Client: An arginine on an exposed strand marks this site, with the binder pairing against its backbone. The target is a Leptospiraceae short-chain dehydrogenase/reductase domain protein.

Target: MILPKFKKLQLGRLVFIASSLSIVGSANSVAYSASKHSLIGFVKSLSDEWGPFGITSNAVSPGYIETSMGIQEDQVPDHRNKIIQMTPMRKIASTYEIARVVSFLLNKESSYINGANWTVDGGITAI

Starting minibinder, 83 residues: SLKEAMLELSKAIIEDAKENYGYDSVTDDEDGNVILIKEDDTVVFFFPSSGAIFVSEYDEDDVDEIKSFVEEIVDKYKAFKLS

Here is the predicted structure of the unmutated complex.
Amino acid sequence: MILPKFKKLQLGRLVFIASSLSIVGSANSVAYSASKHSLIGFVKSLSDEWGPFGITSNAVSPGYIETSMGIQEDQVPDHRNKIIQMTPMRKIASTYEIARVVSFLLNKESSYINGANWTVDGGITAI
Amino acid sequence: SLKEAMLELSKAIIEDAKENYGYDSVTDDEDGNVILIKEDDTVVFFFPSSGAIFVSEYDEDDVDEIKSFVEEIVDKYKAFKLS
Repeated sequence: MILPKFKKLQLGRLVFIASSLSIVGSANSVAYSASKHSLIGFVKSLSDEWGPFGITSNAVSPGYIETSMGIQEDQVPDHRNKIIQMTPMRKIASTYEIARVVSFLLNKESSYINGANWTVDGGITAI
Repeated sequence: SLKEAMLELSKAIIEDAKENYGYDSVTDDEDGNVILIKEDDTVVFFFPSSGAIFVSEYDEDDVDEIKSFVEEIVDKYKAFKLS
């Protein structure tokens, strides 16, 4: 228990990177999806536990993210194309499209956003 | 890979925070943790593979305590996930 040390904190921003699989499931992803679903429960409990001390706890749930190091190697054209076709916006997010949401939640002024799971997934979990 | 995606995302978060919210300095440690510092604020980025990111107001003597707080939270999640 570290509550006494953090009683002096007037502001804290905890953000977890979850996944669209925190909301839905996918074949062959049982452990990953269960883990990401459990993270949302973790975030919500933290929001209640630490909220009185000015600490917010939130999750950002990205869909598929385009990365320069893994894109060419880890992505088969058919898999990537299937994700794109399933996504309402018909694209995969860049890292910057996710990052700006995270940095917004980390901002001092984002003081009343607490216990949220914000999907940033081009709408794939909305349908 | 997921680890590579999280690393690139962490770098993008750092860049966006510097450009839009005024963070002026960045410190990496050997454990892959990233710390952003603003003159009157502290952002503690925790290891991207765990997906935890924390920002706290900074007193110069509190950095290690803030880091330990985040690590304890992350360890609770890891212990739950493994059980």

What holds them together?

Consultant: All structures and outcomes here come from computation, with no affinity measured. The binder's fourth strand pairs with target Arg13, Val15 and Ile17, and a binder helix lies on either side. Each mutant is compared with the parent, the best design so far.

Client: Take E30D with K81Q. Binder Glu30 has no steady contact, and Lys81 touches target Ser35.

Consultant: The calculation is indifferent. Asp30 stays uninvolved, and Gln81 hydrogen-bonds to Ser35 without evident benefit. The parent stays.

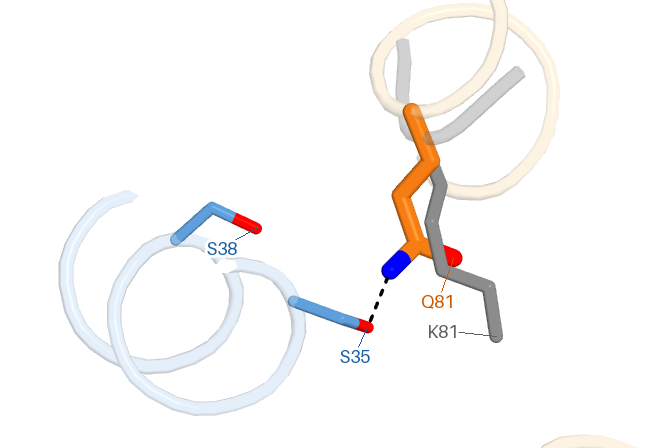
K81Q near target Ser35 and Ser38, with the old side chain gray, the new one orange and target residues blue. Only one of the repeated predictions is pictured each time, with dashes for its possible hydrogen bonds; some don't hold up in repeat predictions, and the text doesn't count them.

Client: What about E8R, Y23V, G51A and F54K? Glu8 hydrogen-bonds to target Ser68, Tyr23 grazes Leu106, Gly51 pairs with Ile17, and Phe54 covers Gly12, Arg13 and Leu14.

Consultant: This mutant is strongly disfavored, and no reliable pose emerges. Replacing an aromatic ring with a charge on the pairing strand could be costly, but any of the four might contribute.

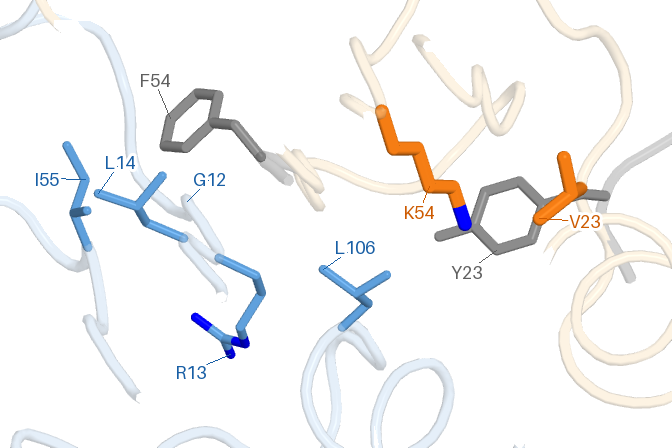
F54K and Y23V laid onto the parent's pose, near target Gly12, Arg13, Leu14 and Leu106.

Client: And E8T with Y21L? Glu8 meets target Thr67 and Ser68; Tyr21 rests on Ser103, Phe104 and Asn107.

Consultant: It is neither favored nor disfavored, so the parent remains. Thr8 touches target Thr67 and Thr95, and Leu21 gives up Phe104. The Ser68 hydrogen bonds appear dispensable.

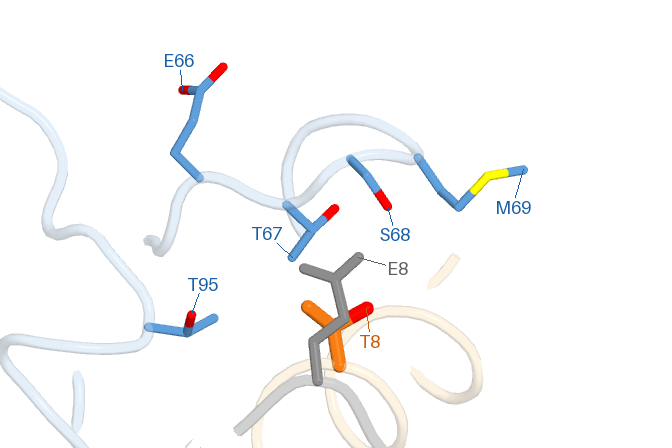
E8T among target Thr67, Ser68 and Thr95.

Client: How do F54Q and F69M fare? Phe54 covers the target strand, while Phe69 nestles among target Ile2, Phe6, Trp50 and Ile55.

Consultant: The calculation disfavors them. Gln54 takes up the backbone bond to target Arg13, the pairings with Val15 and Ile17 vanish, and Met69 reaches only target Phe6 and Leu9. Losing two rings may let the strand slip out of register.

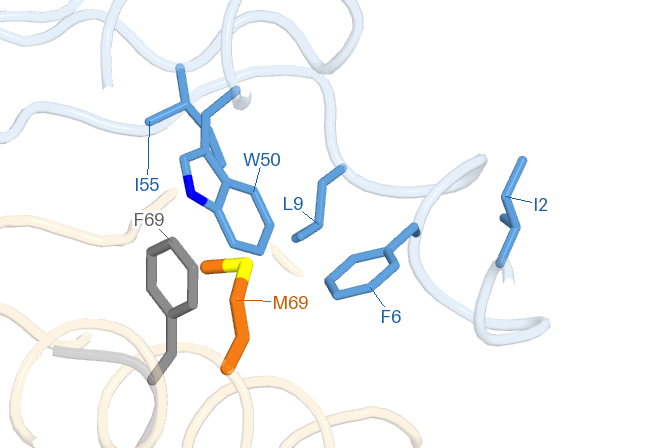
F69M with target Ile2, Phe6, Leu9, Trp50 and Ile55.

Client: Consider I53V and E65D. Ile53 touches target Val15, Ile17 and Leu106, and Glu65 touches Lys5.

Consultant: They come out level with the parent and are not kept. Val53 loses Ile17 but retains its backbone bond, while Asp65 only brushes the target. A shorter branched side chain seems adequate at 53.

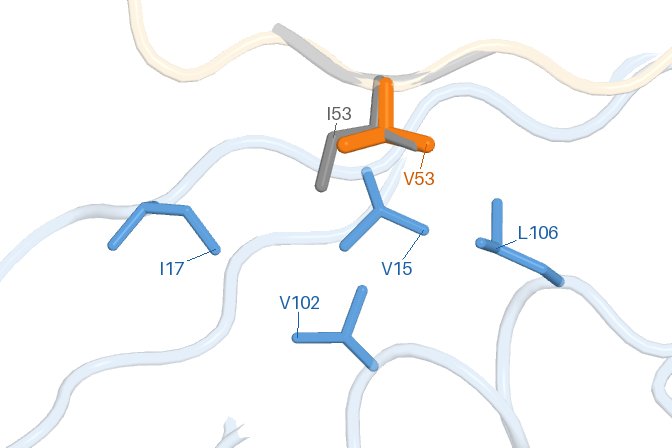
I53V beside target Val15, Ile17 and Leu106.

Client: What of D16E and F54L? Asp16 lies against target Arg100 and hydrogen-bonds to Ser103; Phe54 spans Gly12 to Leu14.

Consultant: That pair is disfavored. Glu16 reaches target Tyr96, Ala99 and Arg100 but loses the Ser103 bond, and Leu54 touches only Leu14. Either the longer acid or the reduced coverage could be responsible.

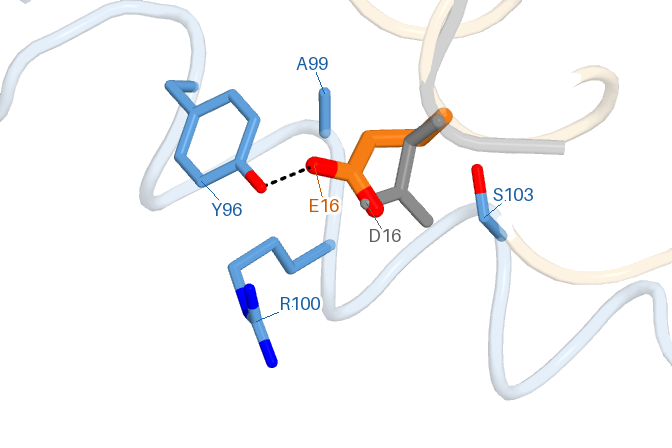
D16E near target Tyr96, Ala99, Arg100 and Ser103.

Client: A12Q alone? Ala12 sits against target Thr95.

Consultant: The calculation disfavors it heavily and gives no dependable pose. The binder helix probably lies too close to the target here to admit a long polar side chain.

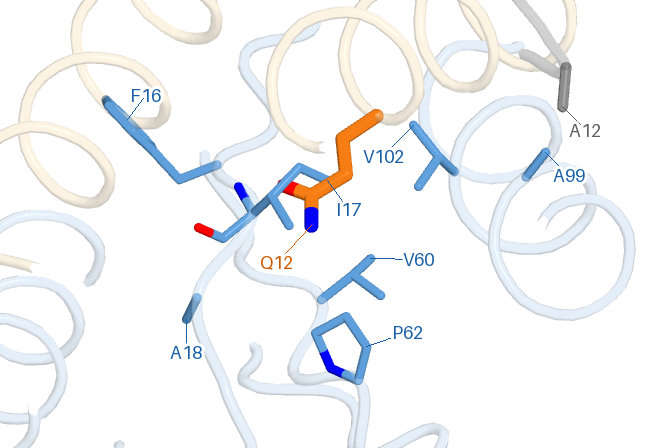
A12Q laid onto the parent's pose, near target Phe16, Ile17, Ala18, Ala99 and Val102.

Client: And E15L with F80L? Glu15 has no lasting contact, and Phe80 leans on target Ser38.

Consultant: No preference emerges, so the parent stands. Leu15 finds no partner and Leu80 hardly reaches Ser38, suggesting that this ring contributes little.

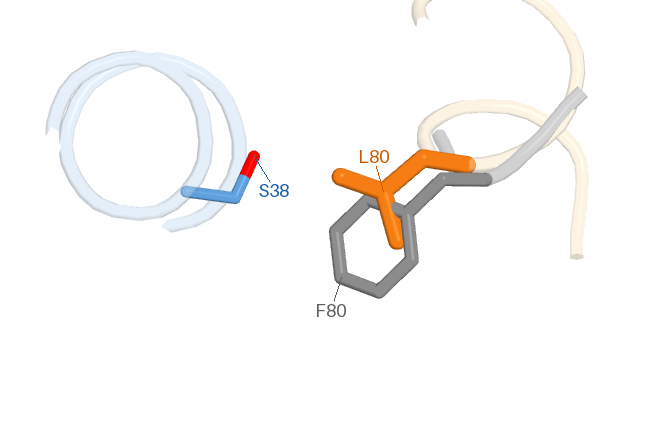
F80L beside target Ser38.

Client: Take V55A, D59E, D62E and K76R. Val55 pairs with target Arg13 and touches its side chain and Leu106. Neither aspartate has a steady partner, and Lys76 lies on Phe42.

Consultant: This mutant is favored and becomes the parent. Ala55 keeps the backbone bond and Leu106. Both glutamates reach target Lys8, with Glu62 forming a salt bridge, and Arg76 adds a bridge to Glu49. Longer reach to opposite charges may help, though no substitution is isolated.

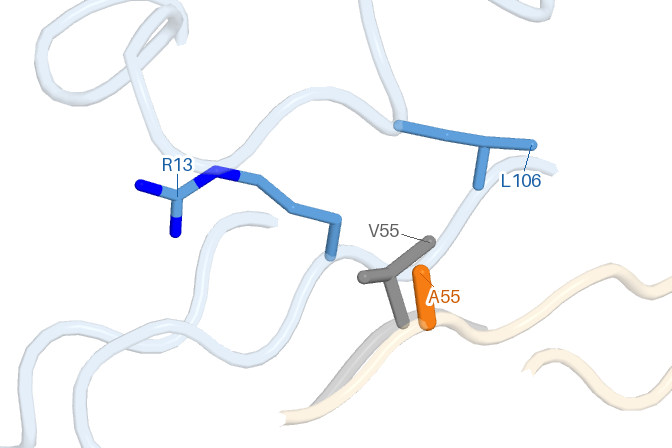
V55A between target Arg13 and Leu106.

Client: What does A55E do, given Ala55's contacts with target Arg13 and Leu106?

Consultant: It is disfavored by the calculation. The pose shifts, Glu55 has no steady contact, and binder Gly51 unpairs from target Ile17. A charge probably suits this hydrophobic spot poorly, despite the nearby arginine.

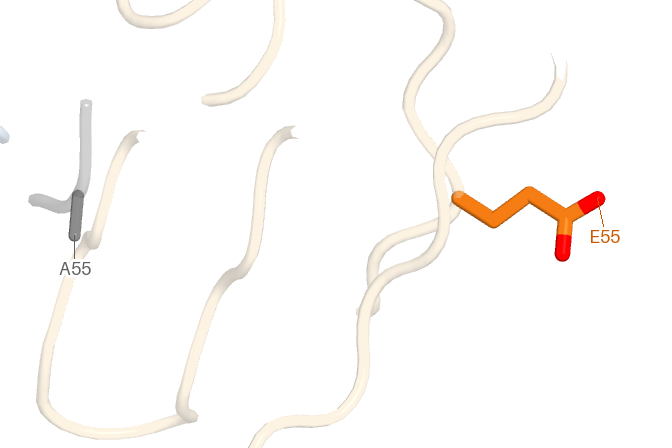
A55E with the old binder laid onto the new pose, and no target residue close enough to draw.

Client: And E57S? Glu57 touches target Leu11 and forms a salt bridge with Lys108.

Consultant: The result is essentially unchanged, as is the parent. Ser57 hydrogen-bonds to the target's Lys8 backbone, while binder Asp41 picks up Lys108, which may compensate.

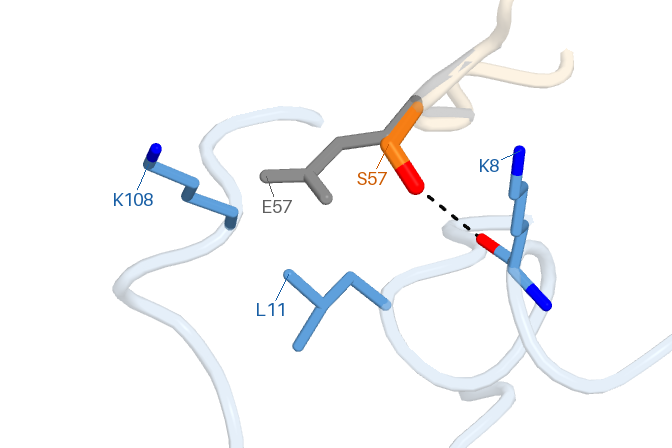
E57S near target Lys8, Leu11 and Lys108.

Client: How about A52V, where Ala52 meets target Phe16?

Consultant: The calculation favors it, and it carries forward. Val52 touches the same Phe16, so no new partner explains the gain. Valine's preference for strands and its larger hydrophobic surface are plausible reasons.

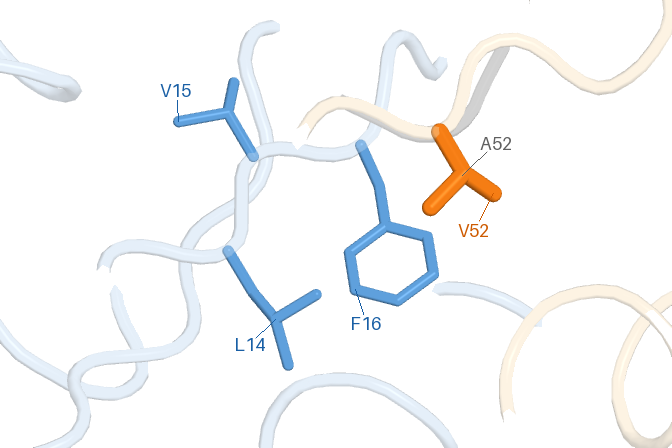
A52V beside target Leu14, Val15 and Phe16.

Client: Y21Q with G51I? Tyr21 touches target Ser103 and Asn107, and Gly51 pairs with Ile17.

Consultant: They make no appreciable difference and are left behind. Gln21 keeps only Ser103, while Ile51 preserves the pairing and adds side-chain contact with Ile17. Glycine is apparently not essential there.

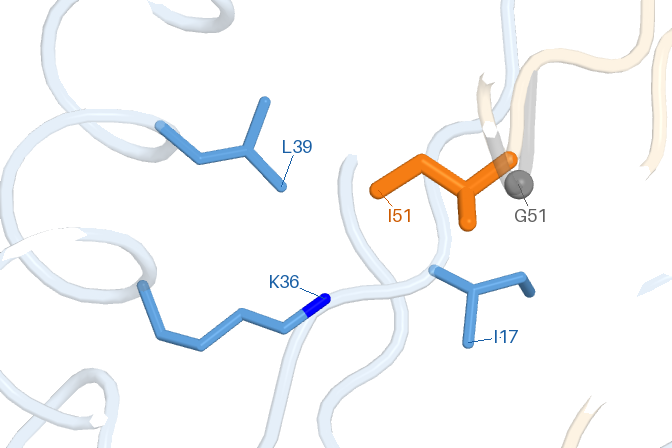
G51I near target Ile17, Lys36 and Leu39.

Client: Consider L2P, F54L, A55G and E65K. Leu2 skims target Tyr32, Phe54 covers target Leu9 and Gly12 to Leu14, Ala55 meets Arg13 and Leu106, and Glu65 touches Lys5.

Consultant: The mutant is disfavored by a wide margin. Pro2 has no steady contact, Leu54 slides toward target Leu11, and Lys65 faces the like charge of Lys5. Backbone bonds to Arg13, Val15 and Ile17 disappear. Flexible Gly55 may loosen the strand, but the causes cannot be separated.

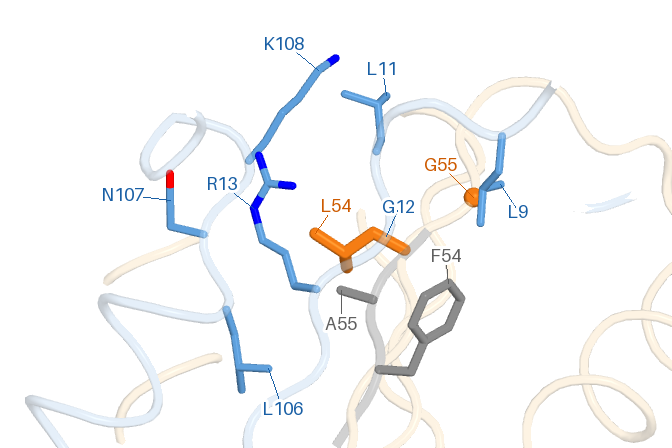
F54L and A55G, with the old binder laid onto the new pose, near target Leu11, Gly12, Arg13 and Leu106.

Client: What about L9Y and G51L? Binder Leu9 sits among target Ile17, Thr95, Ile98 and Ala99; Gly51 pairs with Ile17.

Consultant: The calculation prefers the parent. Tyr9 loses Ala99, and Leu51 keeps just the backbone bond. Since isoleucine was tolerated at 51, I suspect tyrosine fits its pocket poorly, though Leu51 may share the blame.

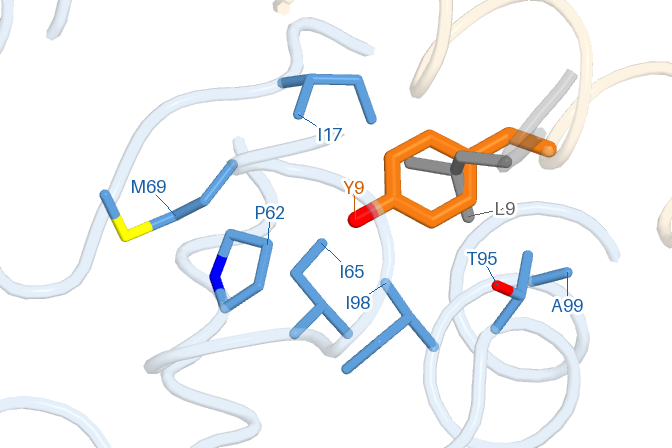
L9Y among target Ile17, Thr95, Ile98 and Ala99.

Client: And E8R with S56G? Glu8 touches target Thr67, while Ser56 brushes Lys8, Leu9, Leu11 and Gly12.

Consultant: These are disfavored. Arg8 hydrogen-bonds to the target's Glu66 backbone and touches Met69, while Gly56 skims Leu11 and Gly12. The contacts offer no clear explanation, although glycine could weaken the strand.

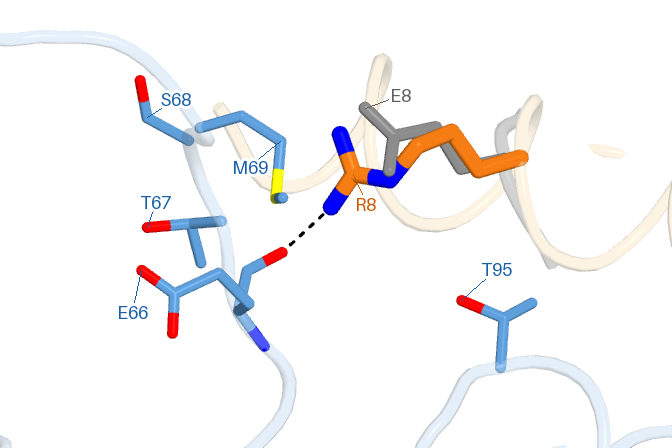
E8R near target Glu66, Thr67 and Met69.

Client: Take S56R and S83Q. Ser56 only grazes the target loop around Leu11, and Ser83 has no steady contact.

Consultant: Together they are favored, giving a new parent. Arg56 hydrogen-bonds to the target's Lys8 backbone and lies along Gln10. Gln83 remains free, so arginine's reach is the likelier cause.

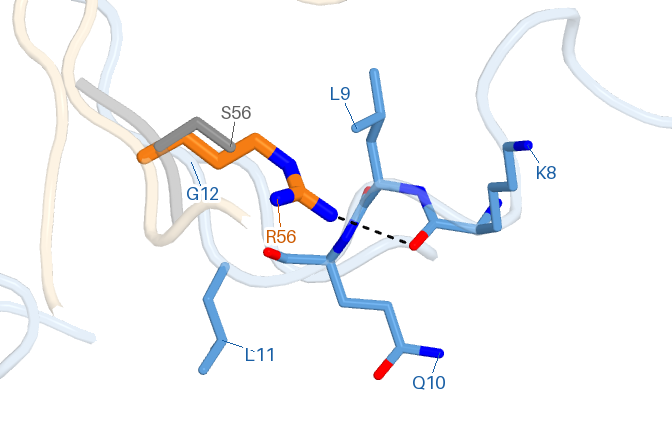
S56R along the target segment from Lys8 to Gly12.

Client: How do L2F and I13L fare? Leu2 touches target Tyr32, and binder Ile13 touches Ala99 and Val102.

Consultant: The calculation favors this pair, and both are kept. Phe2 meets target Ile17, Leu13 spans Val102, Ser103 and Leu106, and binder Asp16 gains a hydrogen bond to Tyr96. Either substitution might improve the hydrophobic fit.

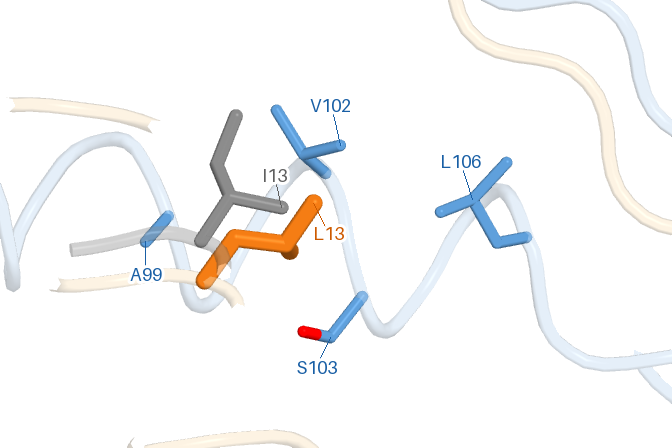
I13L near target Ala99, Val102, Ser103 and Leu106.

Client: What about E8V, L13E, V52A and F54Y? Glu8 meets target Thr67 and Ser68, Leu13 spans Val102 to Leu106, Val52 touches Phe16, and Phe54 covers Gly12 to Leu14.

Consultant: This combination is strongly disfavored. The pose shifts, and Val8 and Glu13 lack steady contacts, though Ala52 and Tyr54 keep their partners. A charge facing the hydrophobic target helix is the chief suspect, and undoing A52V probably adds to the cost.

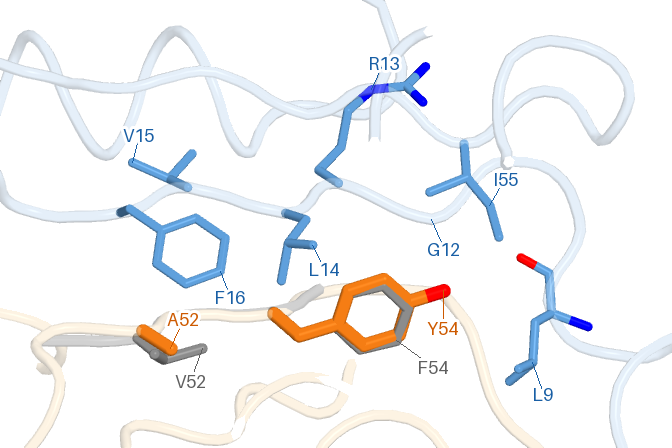
F54Y and V52A along target Gly12, Arg13, Leu14 and Phe16.

Client: Which design is best overall?

Consultant: The one carrying L2F, I13L, A52V, V55A, S56R, D59E, D62E, K76R and S83Q. It is strongly favored over the start, and its predicted interface is confident.

Final sequence: SFKEAMLELSKALIEDAKENYGYDSVTDDEDGNVILIKEDDTVVFFFPSSGVIFAREYEEDEVDEIKSFVEEIVDRYKAFKLQ

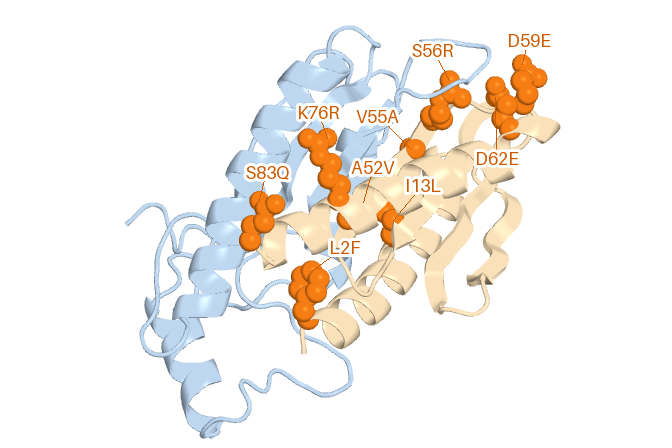
The final complex, with the target pale blue, the binder pale orange and side chains that differ from the start as orange spheres.

Client: So what does this target want?

Consultant: The predictions favor a binder strand paired with target Arg13, Val15 and Ile17. It carries valine at 52, a branched hydrophobic residue at 53 and a small nonpolar one at 55. Phe54 looks worth keeping: every mutant replacing it is disfavored, though none replaces it alone.

On the first binder helix, they favor Ala12, with Leu9 and Leu13 against the target helix, Phe2 on Ile17 and Asp16 bonding to Ser103. On the second, Phe69 meets target Phe6 and Trp50. Long charged side chains suit the rim, where Arg56 reaches the target's Lys8 backbone and Arg76 pairs with Glu49.

The predictions argue against a long polar side chain at binder position 12 and an acid at 55. Less certainly, they discourage an acid at 13, tyrosine at 9 and glycine at 55 or 56.